# Design Review: A Minibinder for a Phytomonas Cyclophilin-Type Domain

The target is a PPIase cyclophilin-type domain-containing protein from unclassified Phytomonas. Its chosen site sets two demands side by side. Target F30, L35, L38 and V193 offer greasy surface to cover, while acids (E159, D162, E191, D198) and bases (K69, R156, R199) sit close by. A binder must cover the first group without setting its own charges against the second.

Everything below, structures and outcomes alike, is computational prediction; no assay was run, and whether any of these designs binds is unknown.

Target sequence: MPMKKQPSKLKPVLTPRVEQGIRSFTLSFFSGSELIGLLAIELSYIEAPKTCEMFTQYCTFQNTTEKAKNKQYLYKNCPIKRFTNTGIQTGEVTPQPKPVPIADLEAEIGRVPHHLGVLSLCRSANSFDGSQFFICLTDDVNEISYLNSSHIAFARIVEGFDVISKLKESILPYVGDDGVVDSSCQVCLSEIVAQISDRGCK

Starting design, a 79-residue minibinder: MADEEIEEFLRTARRYMTPRQFQRFLRAFDDFMRDFDREDIEKAFLQVIKARDGGMVFYLLFETTDGQRFVFRYRVRRR

Backbone model:
């Protein structure tokens, strides 16, 4: 009997050359049917390998359509959950993956310093979220110190910084006093796409 | 049907590129688009931004009929 957990086939690990620094991930943000903009990020695989692997498994690889067809555990149409001075929270996949015990990832805490424009894994007191992250928007020294002692920054924005301002403007009308974004907000993270063939001189 | 948006993307790329750059761009774009049936592309969006080195980055985001979205990204150096 075939094992139920075995995927249709295991994808071969990409060669180190393909994975090392030549790949980027593109986040697309929409408000309803209107594109707000695209952000490109680079992952910090060396400093936060386990967190980056967790993140990557929910991304769409453009040469692999089977994951997108299944539509399970994908960054697709993720709502904006919270907007505060610390950042913009999104990335809730459906169904929700299990929270990750702190002990499983604690070696990665603070290895990438937090700053404006990093992506950081969300957490509670007892666990890291399985998929949710925030785009860091704070440069306050005390908040940065706290985040570096408690959170895992795992990526940084490298293109499309002006999209952040558009995001803030689009989300702000739906933000309650506690920073929670009302469910009527149509702003979402539509998808995260891994770009394999992006070459300036191809 | 995203033919108009794709056509605008190509016109925009041509405007910012030398003929040799545009030829290389077209080769990359055609290679990427080979994996898609044109009939299945319903929506497309373009974004052009300035790269850190002063060059340009061209994005085409498109959606297929099954609701999946794909991104073509191409960077050119400053002219």
């Amino acid at each position: 009997m075939p094992m139920k957990k075995q995927p249709s086939k295991l994808k071969p690990v990409l060669t180190p050359r393909v994975e090392q620094g030549i790949r980027s991930f593109t986040l697309s943000f929409f408000s309803g049917s209107e594109l707000i903009g695209l952000l490109a990020i680079e992952l910090s695989y060396i400093e936060a390998p386990k967190t980056c692997e967790m993140f990557t498994q929910y991304c769409t690889f453009q040469n692999t359509t089977e994951k997108a067809k299944n539509k399970q555990y994908l960054y697709k149409n993720c709502p904006i959950k919270r907007f505060t001075n610390t950042g913009i929270q999104t990335g809730e996949v459906t169904p929700q993956p299990k929270p990750v015990p702190i002990a499983d990832l604690e070696a990665e805490i603070g290895r990438v310093p937090h700053h404006l424009g990093v992506l950081s894994l969300c957490r509670s007191a007892n666990s890291f979220d399985g998929s949710q992250f925030f785009i860091c928007l704070t440069d306050d020294v005390n908040e940065i110190s706290y985040l570096n002692s408690s959170h895992i920054a795992f990526a940084r924005i490298v293109e499309g910084f002006d999209v952040i301002s558009k995001l803030k403007e689009s989300i702000l009308p739906y933000v309650g006093d506690d920073g929670v974004v009302d469910s009527s907000c149509q702003v979402c993270l539509s998808e995260i796409v891994a770009q394999i063939s992006d070459r300036g001189c191809k | 049907m995203a033919d108009e948006e794709i056509e605008e993307f190509l016109r925009t790329a041509r405007r910012y590129m030398t003929p040799r750059q545009f030829q290389r761009f077209l080769r990359a774009f055609d290679d990427f688009m080979r994996d898609f049936d044109r009939e299945d592309i319903e929506k497309a969006f373009l974004q052009v931004i300035k790269a850190r080195d002063g060059g340009m980055v061209f994005y085409l985001l498109f959606e297929t009929t099954d609701g999946q979205r794909f991104v073509f990204r191409y960077r050119v150096r400053r002219r």

The binder meets the site mainly through three strands, with helix 2 alongside. Each variant was compared with the working design, the best version so far.

## Y59F, F72V, R75G

What was modeled first was Y59F with F72V and R75G, and the set appeared to impair binding to the target. On strand 2, Y59 had rested on target L38 and hydrogen-bonded to E159; F59 kept L38, added T26 and lost the hydrogen bond. On strand 3, R75 gave up a salt bridge with E159, and G75 only grazed G200. Position 72 had no steady contact either way. Losing two polar links to one acid may explain the drop. The working design stayed as it was.

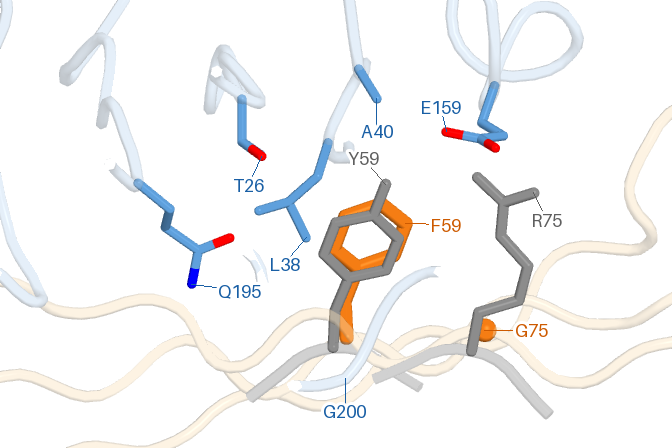
Y59F and R75G near target T26, L38, A40, E159, Q195 and G200, with old side chains gray, new ones orange and the target's residues blue. The close-ups each come from a single predicted structure, whose polar contacts are dashed; the text counts only contacts that most of the models share.

## A28T, D31T, L61E

Scoring A28T, D31T and L61E together suggested much poorer binding to the target. The two helix 2 positions had touched nothing steadily. L61, on strand 2, had covered target F30, and glutamate there probably set a charge against a greasy ring. The model gave no reliable placement for the new side chains, so this rests on the old contacts alone. None of the three was kept.

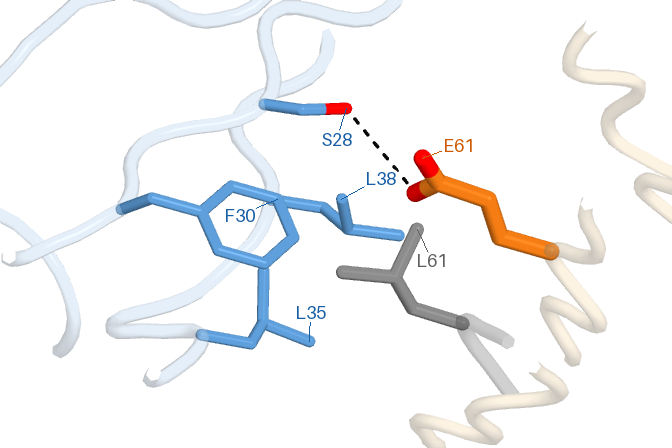
L61E near target S28, F30, L35 and L38.

## F45N, Q47S, G67L

As for F45N, Q47S and G67L, the binder ended up with far worse predicted binding. On strand 1, F45 had covered target F30 and L35, while the Q47 side chain hydrogen-bonded to the backbone of L38. On strand 3, the backbone of G67 had hydrogen-bonded to K76. Small, polar N45 was likely a poor substitute for a phenylalanine on greasy surface, though the new pose could not be trusted. The working design was unchanged.

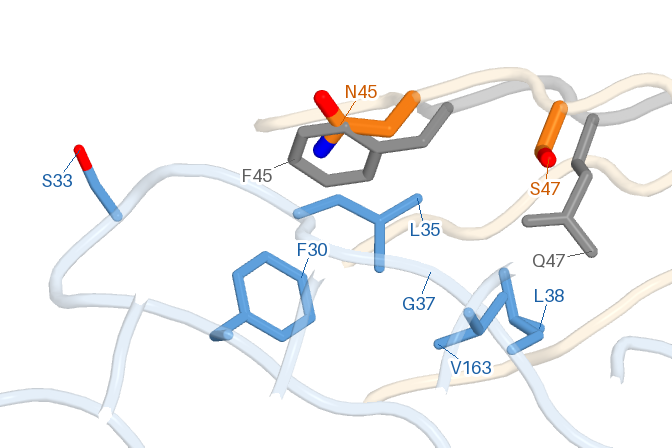
F45N and Q47S near target F30, S33, L35, G37, L38 and V163.

## F32K, L61Y, D66E

Once F32K, L61Y and D66E were introduced, the binder became a weaker one by prediction. K32, on helix 2, exchanged packing on target Q62 for a hydrogen bond to it. Y61 reached more than leucine had, touching S28, F30 and L38. Position 66, in a loop, stayed without steady contact. But the pose shifted, and R69 lost F30 while the backbone of V71 lost its hydrogen bond to Q62. Those losses may have outweighed the gains, and the set was dropped.

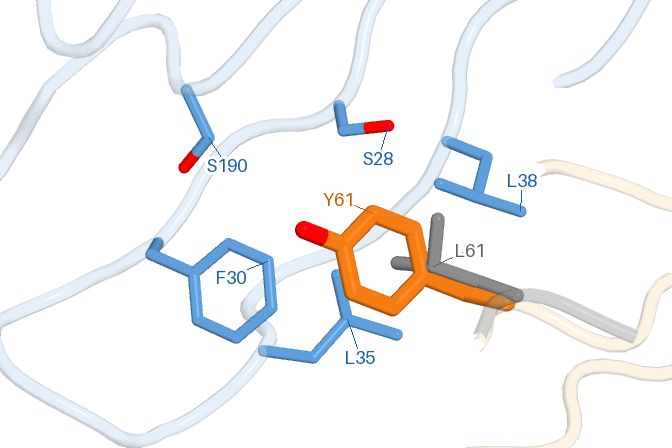
L61Y near target S28, F30, L35, L38 and S190.

## L61H, V71A, R73K

Relative to the working design, L61H, V71A and R73K made the binder a far poorer one in the modeling. L61 had covered target F30; V71 had packed on V193, with its backbone bonded to Q62; R73 had paired with E159 and D198. Lysine keeps the positive charge, so charge alone does not account for the fall. Less greasy surface at 61 and 71 may have contributed, but no dependable pose emerged to test that. Nothing carried forward.

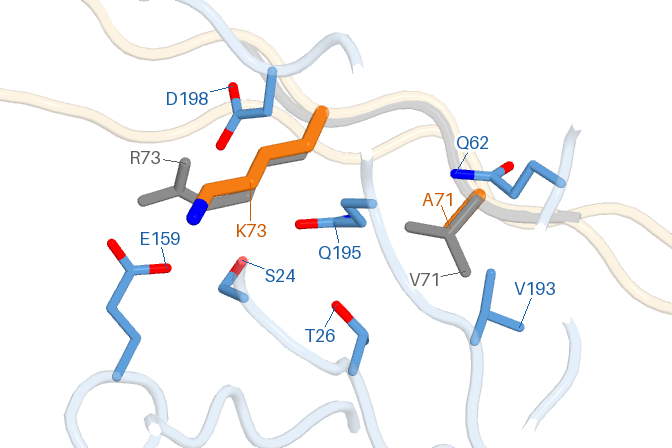
V71A and R73K, laid onto the earlier design's pose, near target S24, T26, Q62, E159, V193, Q195 and D198.

## K50P, E63R, R69P

My guess, from the predictions, is that K50P, E63R and R69P together strengthened binding, and by a large margin. E63, on strand 2, had made no steady contact; R63 packed on target F30, hydrogen-bonded to S190 and formed a salt bridge with E191. P69 gave up F30 and S190 for T60, E191 and V193. P50 touched nothing steadily. Placing a positive charge near E191 is a plausible source of the gain, but the three were never separated. All three entered the working design.

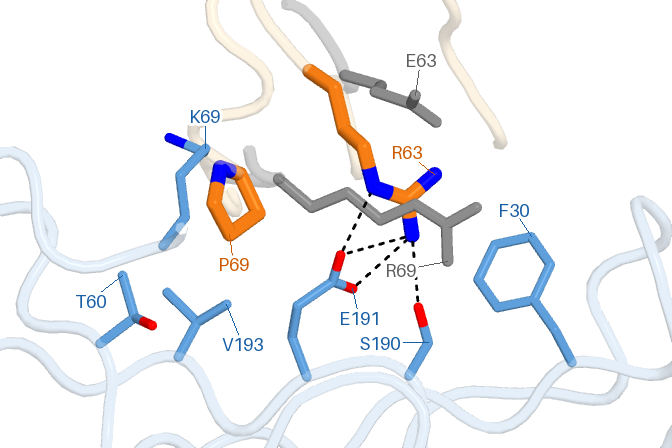
R69P and E63R near target F30, T60, K69, S190, E191 and V193.

## Q23R, D35R, I49S

What was modeled next was Q23R, D35R and I49S, which appeared to impair binding. R23 found no partner, and R35 only brushed target Q62. On strand 1, I49 had packed on E159, whereas S49 made slight contact with G160 and D162. Y59 also let go of its packing on E159. Reduced coverage around that residue may be the cause. The previous working design stood.

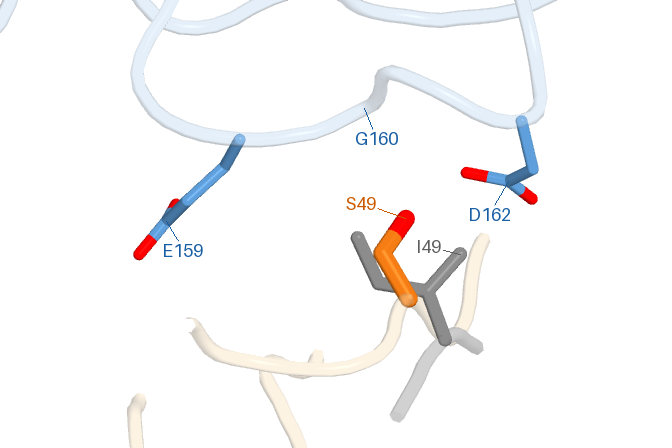
I49S near target E159, G160 and D162.

## R20E, D31R, I49S

Scoring R20E, D31R and I49S suggested poorer binding. S49 again traded packing on target E159 for faint contact with G160 and D162, and Y59 again lost E159. E20 touched nothing, while R31, on helix 2, sat close to the like charge of target R199. That repulsion, together with the thinner cover at E159, may have cost affinity. The set was not adopted.

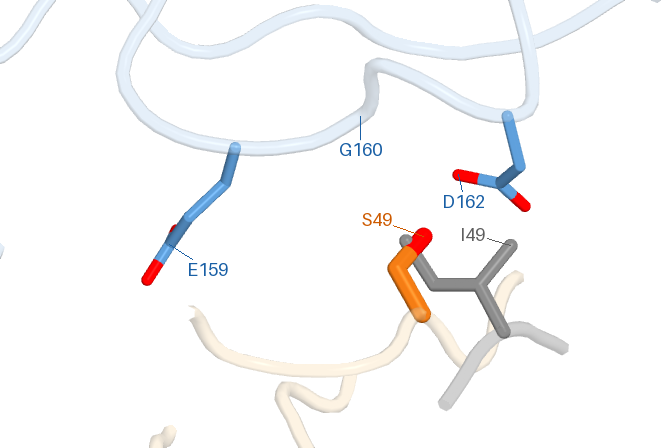
I49S, in the company of R20E and D31R, near target E159, G160 and D162.

## Q47W, V57W, D66L

As for Q47W, V57W and D66L, the binder ended up far worse off in the predictions. Q47 had held the backbone of target L38, V57 had packed on E159, and D66 had by now formed a salt bridge with K67. Tryptophan cannot replace glutamine's amide, and leucine cannot replace aspartate's charge, so lost polar partners are a likely factor. The new interface could not be read with confidence. The working design remained.

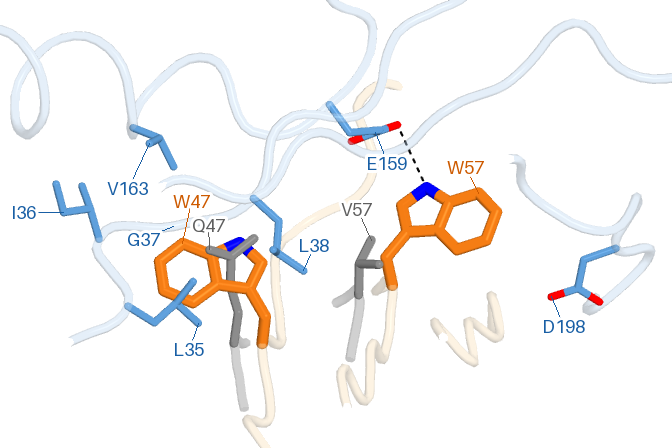
Q47W and V57W near target L35, I36, G37, L38, E159, V163 and D198.

## Y59E, Q68W, R73N

Once Y59E, Q68W and R73N were introduced, the binder became a much weaker one by prediction. Y59 had packed on target L38 and E159 and hydrogen-bonded to E159; R73 had formed a salt bridge with the same acid. Q68 had made only light contact with T60, F61 and K67. Adding a negative charge and removing a positive one beside E159 probably invited repulsion, though the modeled pose was too uncertain to show it. All three were discarded.

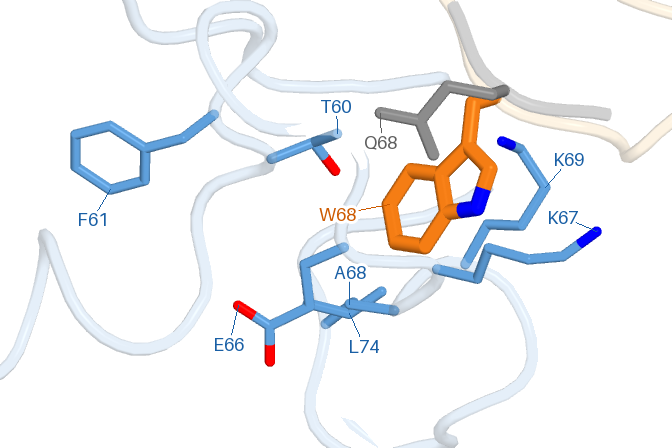
Q68W, laid onto the earlier design's pose, near target T60, F61, E66, K67, A68, K69 and L74.

## R52I, D66Q, G67E

Relative to the working design, R52I, D66Q and G67E made a poorer predicted binder. Q66 lost the salt bridge with target K67, as a neutral side chain must. E67 moved from light contact with K76 to light contact with K71, and position 52 remained idle. The pose shifted, and R63 lost its hydrogen bond to S190. The missing charge pair is one likely reason. No edit was retained.

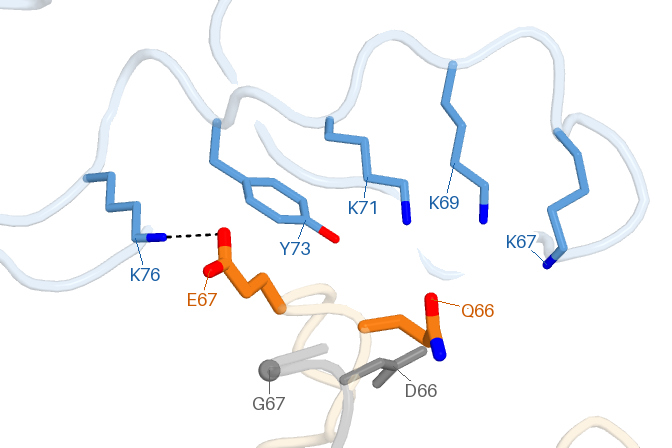
G67E and D66Q near target K67, K69, K71, Y73 and K76.

## L46H, R63H, D66S

My guess, again from the predictions, is that L46H, R63H and D66S weakened binding. R63 had packed on target F30, bonded to S190 and paired with E191; H63 kept only a hydrogen bond to E191. S66 lost the salt bridge with K67, and position 46 grazed L35 before and after. Histidine carries positive charge less reliably than arginine, which may have hurt beside E191. The working design did not change.

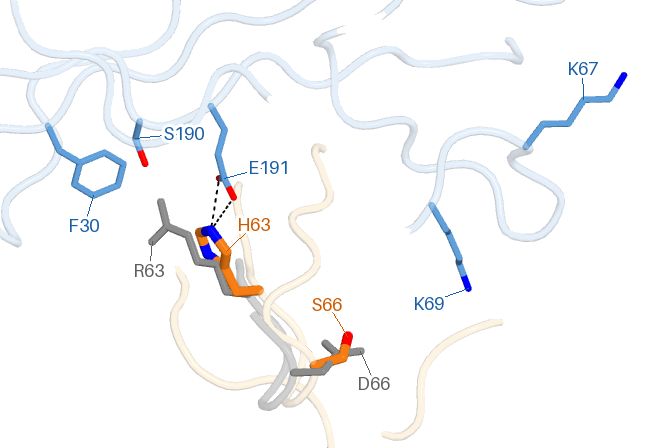
R63H and D66S near target F30, K67, K69, S190 and E191.

## I49S, Y59F, F70H

What was modeled here was I49S, Y59F and F70H, and the set appeared to enhance binding to the target. S49 gave up target E159 but hydrogen-bonded to D162. F59 lost its hydrogen bond to E159, yet kept packing there and on L38, and added A40. H70 only skimmed Q62, where F70 had packed. Unlike the earlier I49S variants, this one kept residue 59 against E159, which may be why it fared differently. The shifted pose also put P50 on D162. All three substitutions were carried forward.

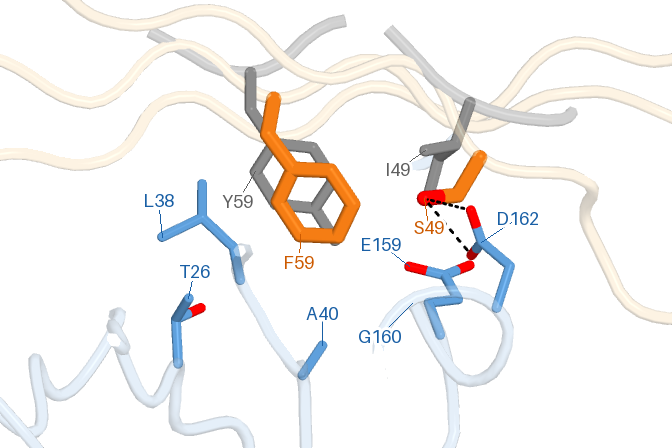
Y59F and I49S near target T26, L38, A40, E159, G160 and D162.

## M17I, D31R, E42A

Scoring M17I, D31R and E42A suggested essentially unchanged binding. R31 now paired with target D198, where D31 had only brushed R199. Positions 17 and 42 had no steady contact in either version. H70 gained a hydrogen bond to Q62, as did the backbone of P69. The contacts do not explain why these additions brought no predicted benefit. The working design was left alone.

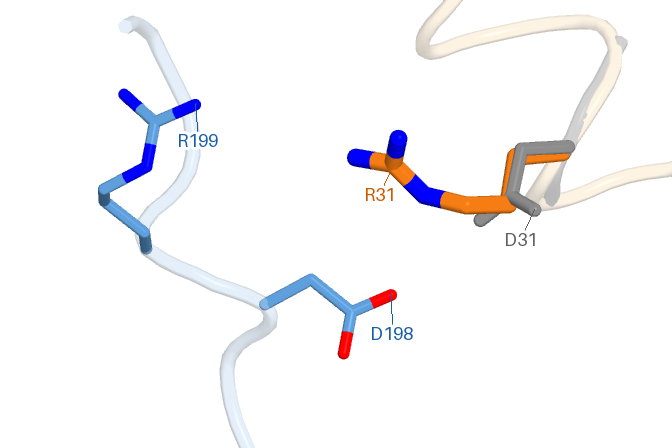
D31R near target D198 and R199.

## Q47M, P50E, P69R

As for Q47M, P50E and P69R, the binder ended up far worse in the computed ranking. M47 packed on target G37, L38 and V163 but lost the hydrogen bond to the backbone of L38. E50 lost contact with D162. R69 formed a salt bridge with E191 just as R63 lost its own, so the new charge seems to have displaced a partner rather than added one. F59 also left E159. The set was rejected.

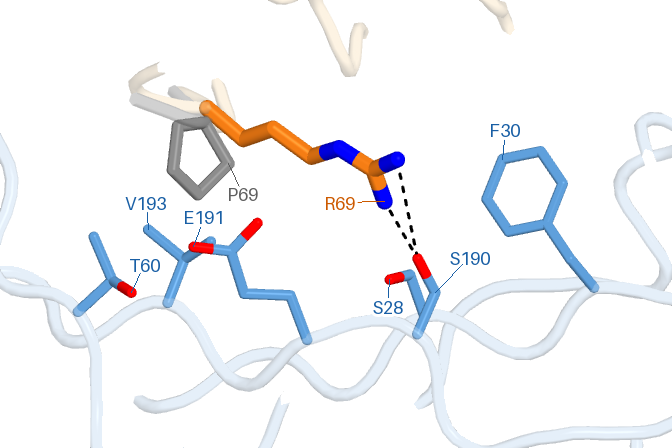
P69R near target S28, F30, T60, S190, E191 and V193.

## R52K, F59Y, R75K

Once R52K, F59Y and R75K were introduced, the binder became a far weaker one by prediction. Y59 regained a hydrogen bond to target E159 but lost its packing there and on A40. K75 lost the salt bridge with E159, and K52 moved from beside R156 to light contact with I157, V158 and F161. S49 also lost D162. With lysine as positive as arginine, charge alone cannot explain the result; lost packing may have mattered. F59 and both arginines stayed.

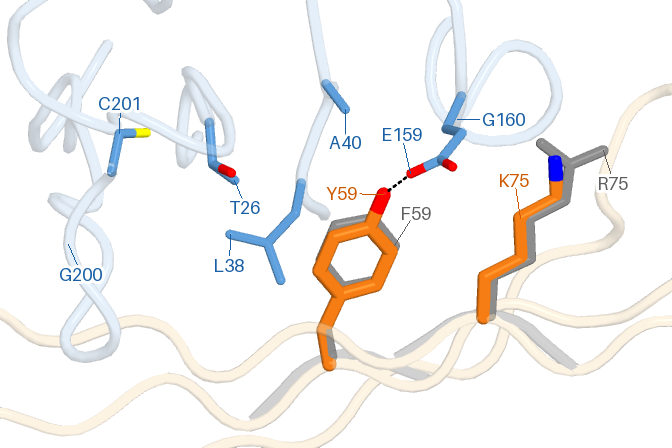
F59Y and R75K near target T26, L38, A40, E159, G160, G200 and C201.

## F45V, L61F, R63K

Relative to the working design, F45V, L61F and R63K made a poorer predicted binder. V45 held target L35 but lost F30, as expected of a smaller side chain. F61 kept F30 and L38 and added S28, and K63 kept the salt bridge with E191. The lost cover at 45 is the clearest deficit, though the edits were not separated. None was adopted.

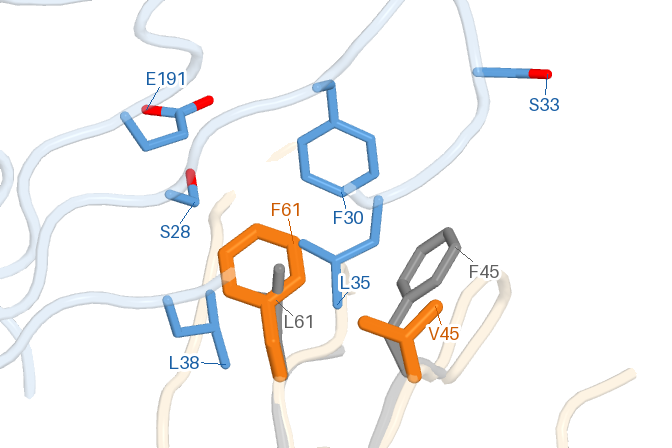
L61F and F45V near target S28, F30, S33, L35, L38 and E191.

## The final design

The best design overall was the one that joined K50P, E63R and R69P with I49S, Y59F and F70H. It was predicted to bind far better than the start, with a confidently modeled interface.

Final design: MADEEIEEFLRTARRYMTPRQFQRFLRAFDDFMRDFDREDIEKAFLQVSPARDGGMVFFLLFRTTDGQPHVFRYRVRRR

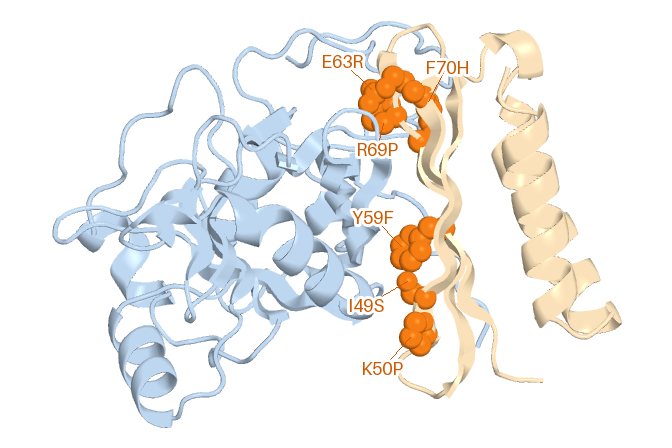
The whole final complex, with the target pale blue, the binder pale orange and the side chains that differ from the start as orange spheres.

## What this target wants from a binder

The predictions favor a greasy center. F45 covers target F30 and L35, L61 covers F30 and L38, and every replacement tried at either position sat in a losing set, even the larger aromatics at 61. Q47 deserves the same care: its side chain holds the backbone of L38, and serine, tryptophan and methionine all appeared in sets that fell far.

Around that center, the target's acids favor positive partners. R63 faces E191, while R73 and R75 face E159, and neither lysine nor any neutral replacement at these positions appeared in a winning set. Position 59 seems to want an aromatic that stays packed against both L38 and E159. Phenylalanine served in the final design but had failed in other company, and glutamate is best avoided.

At the edges, P69 against T60, E191 and V193, and S49 and P50 near D162, belong to the winning combination, though their separate contributions are unknown. V57 and V71 are best left as valines on present evidence, which is thin. Helix position 31 looks more forgiving, since arginine there came with no predicted change in one set. The next useful step would be to test these substitutions one at a time, because almost every lesson here comes from edits made together.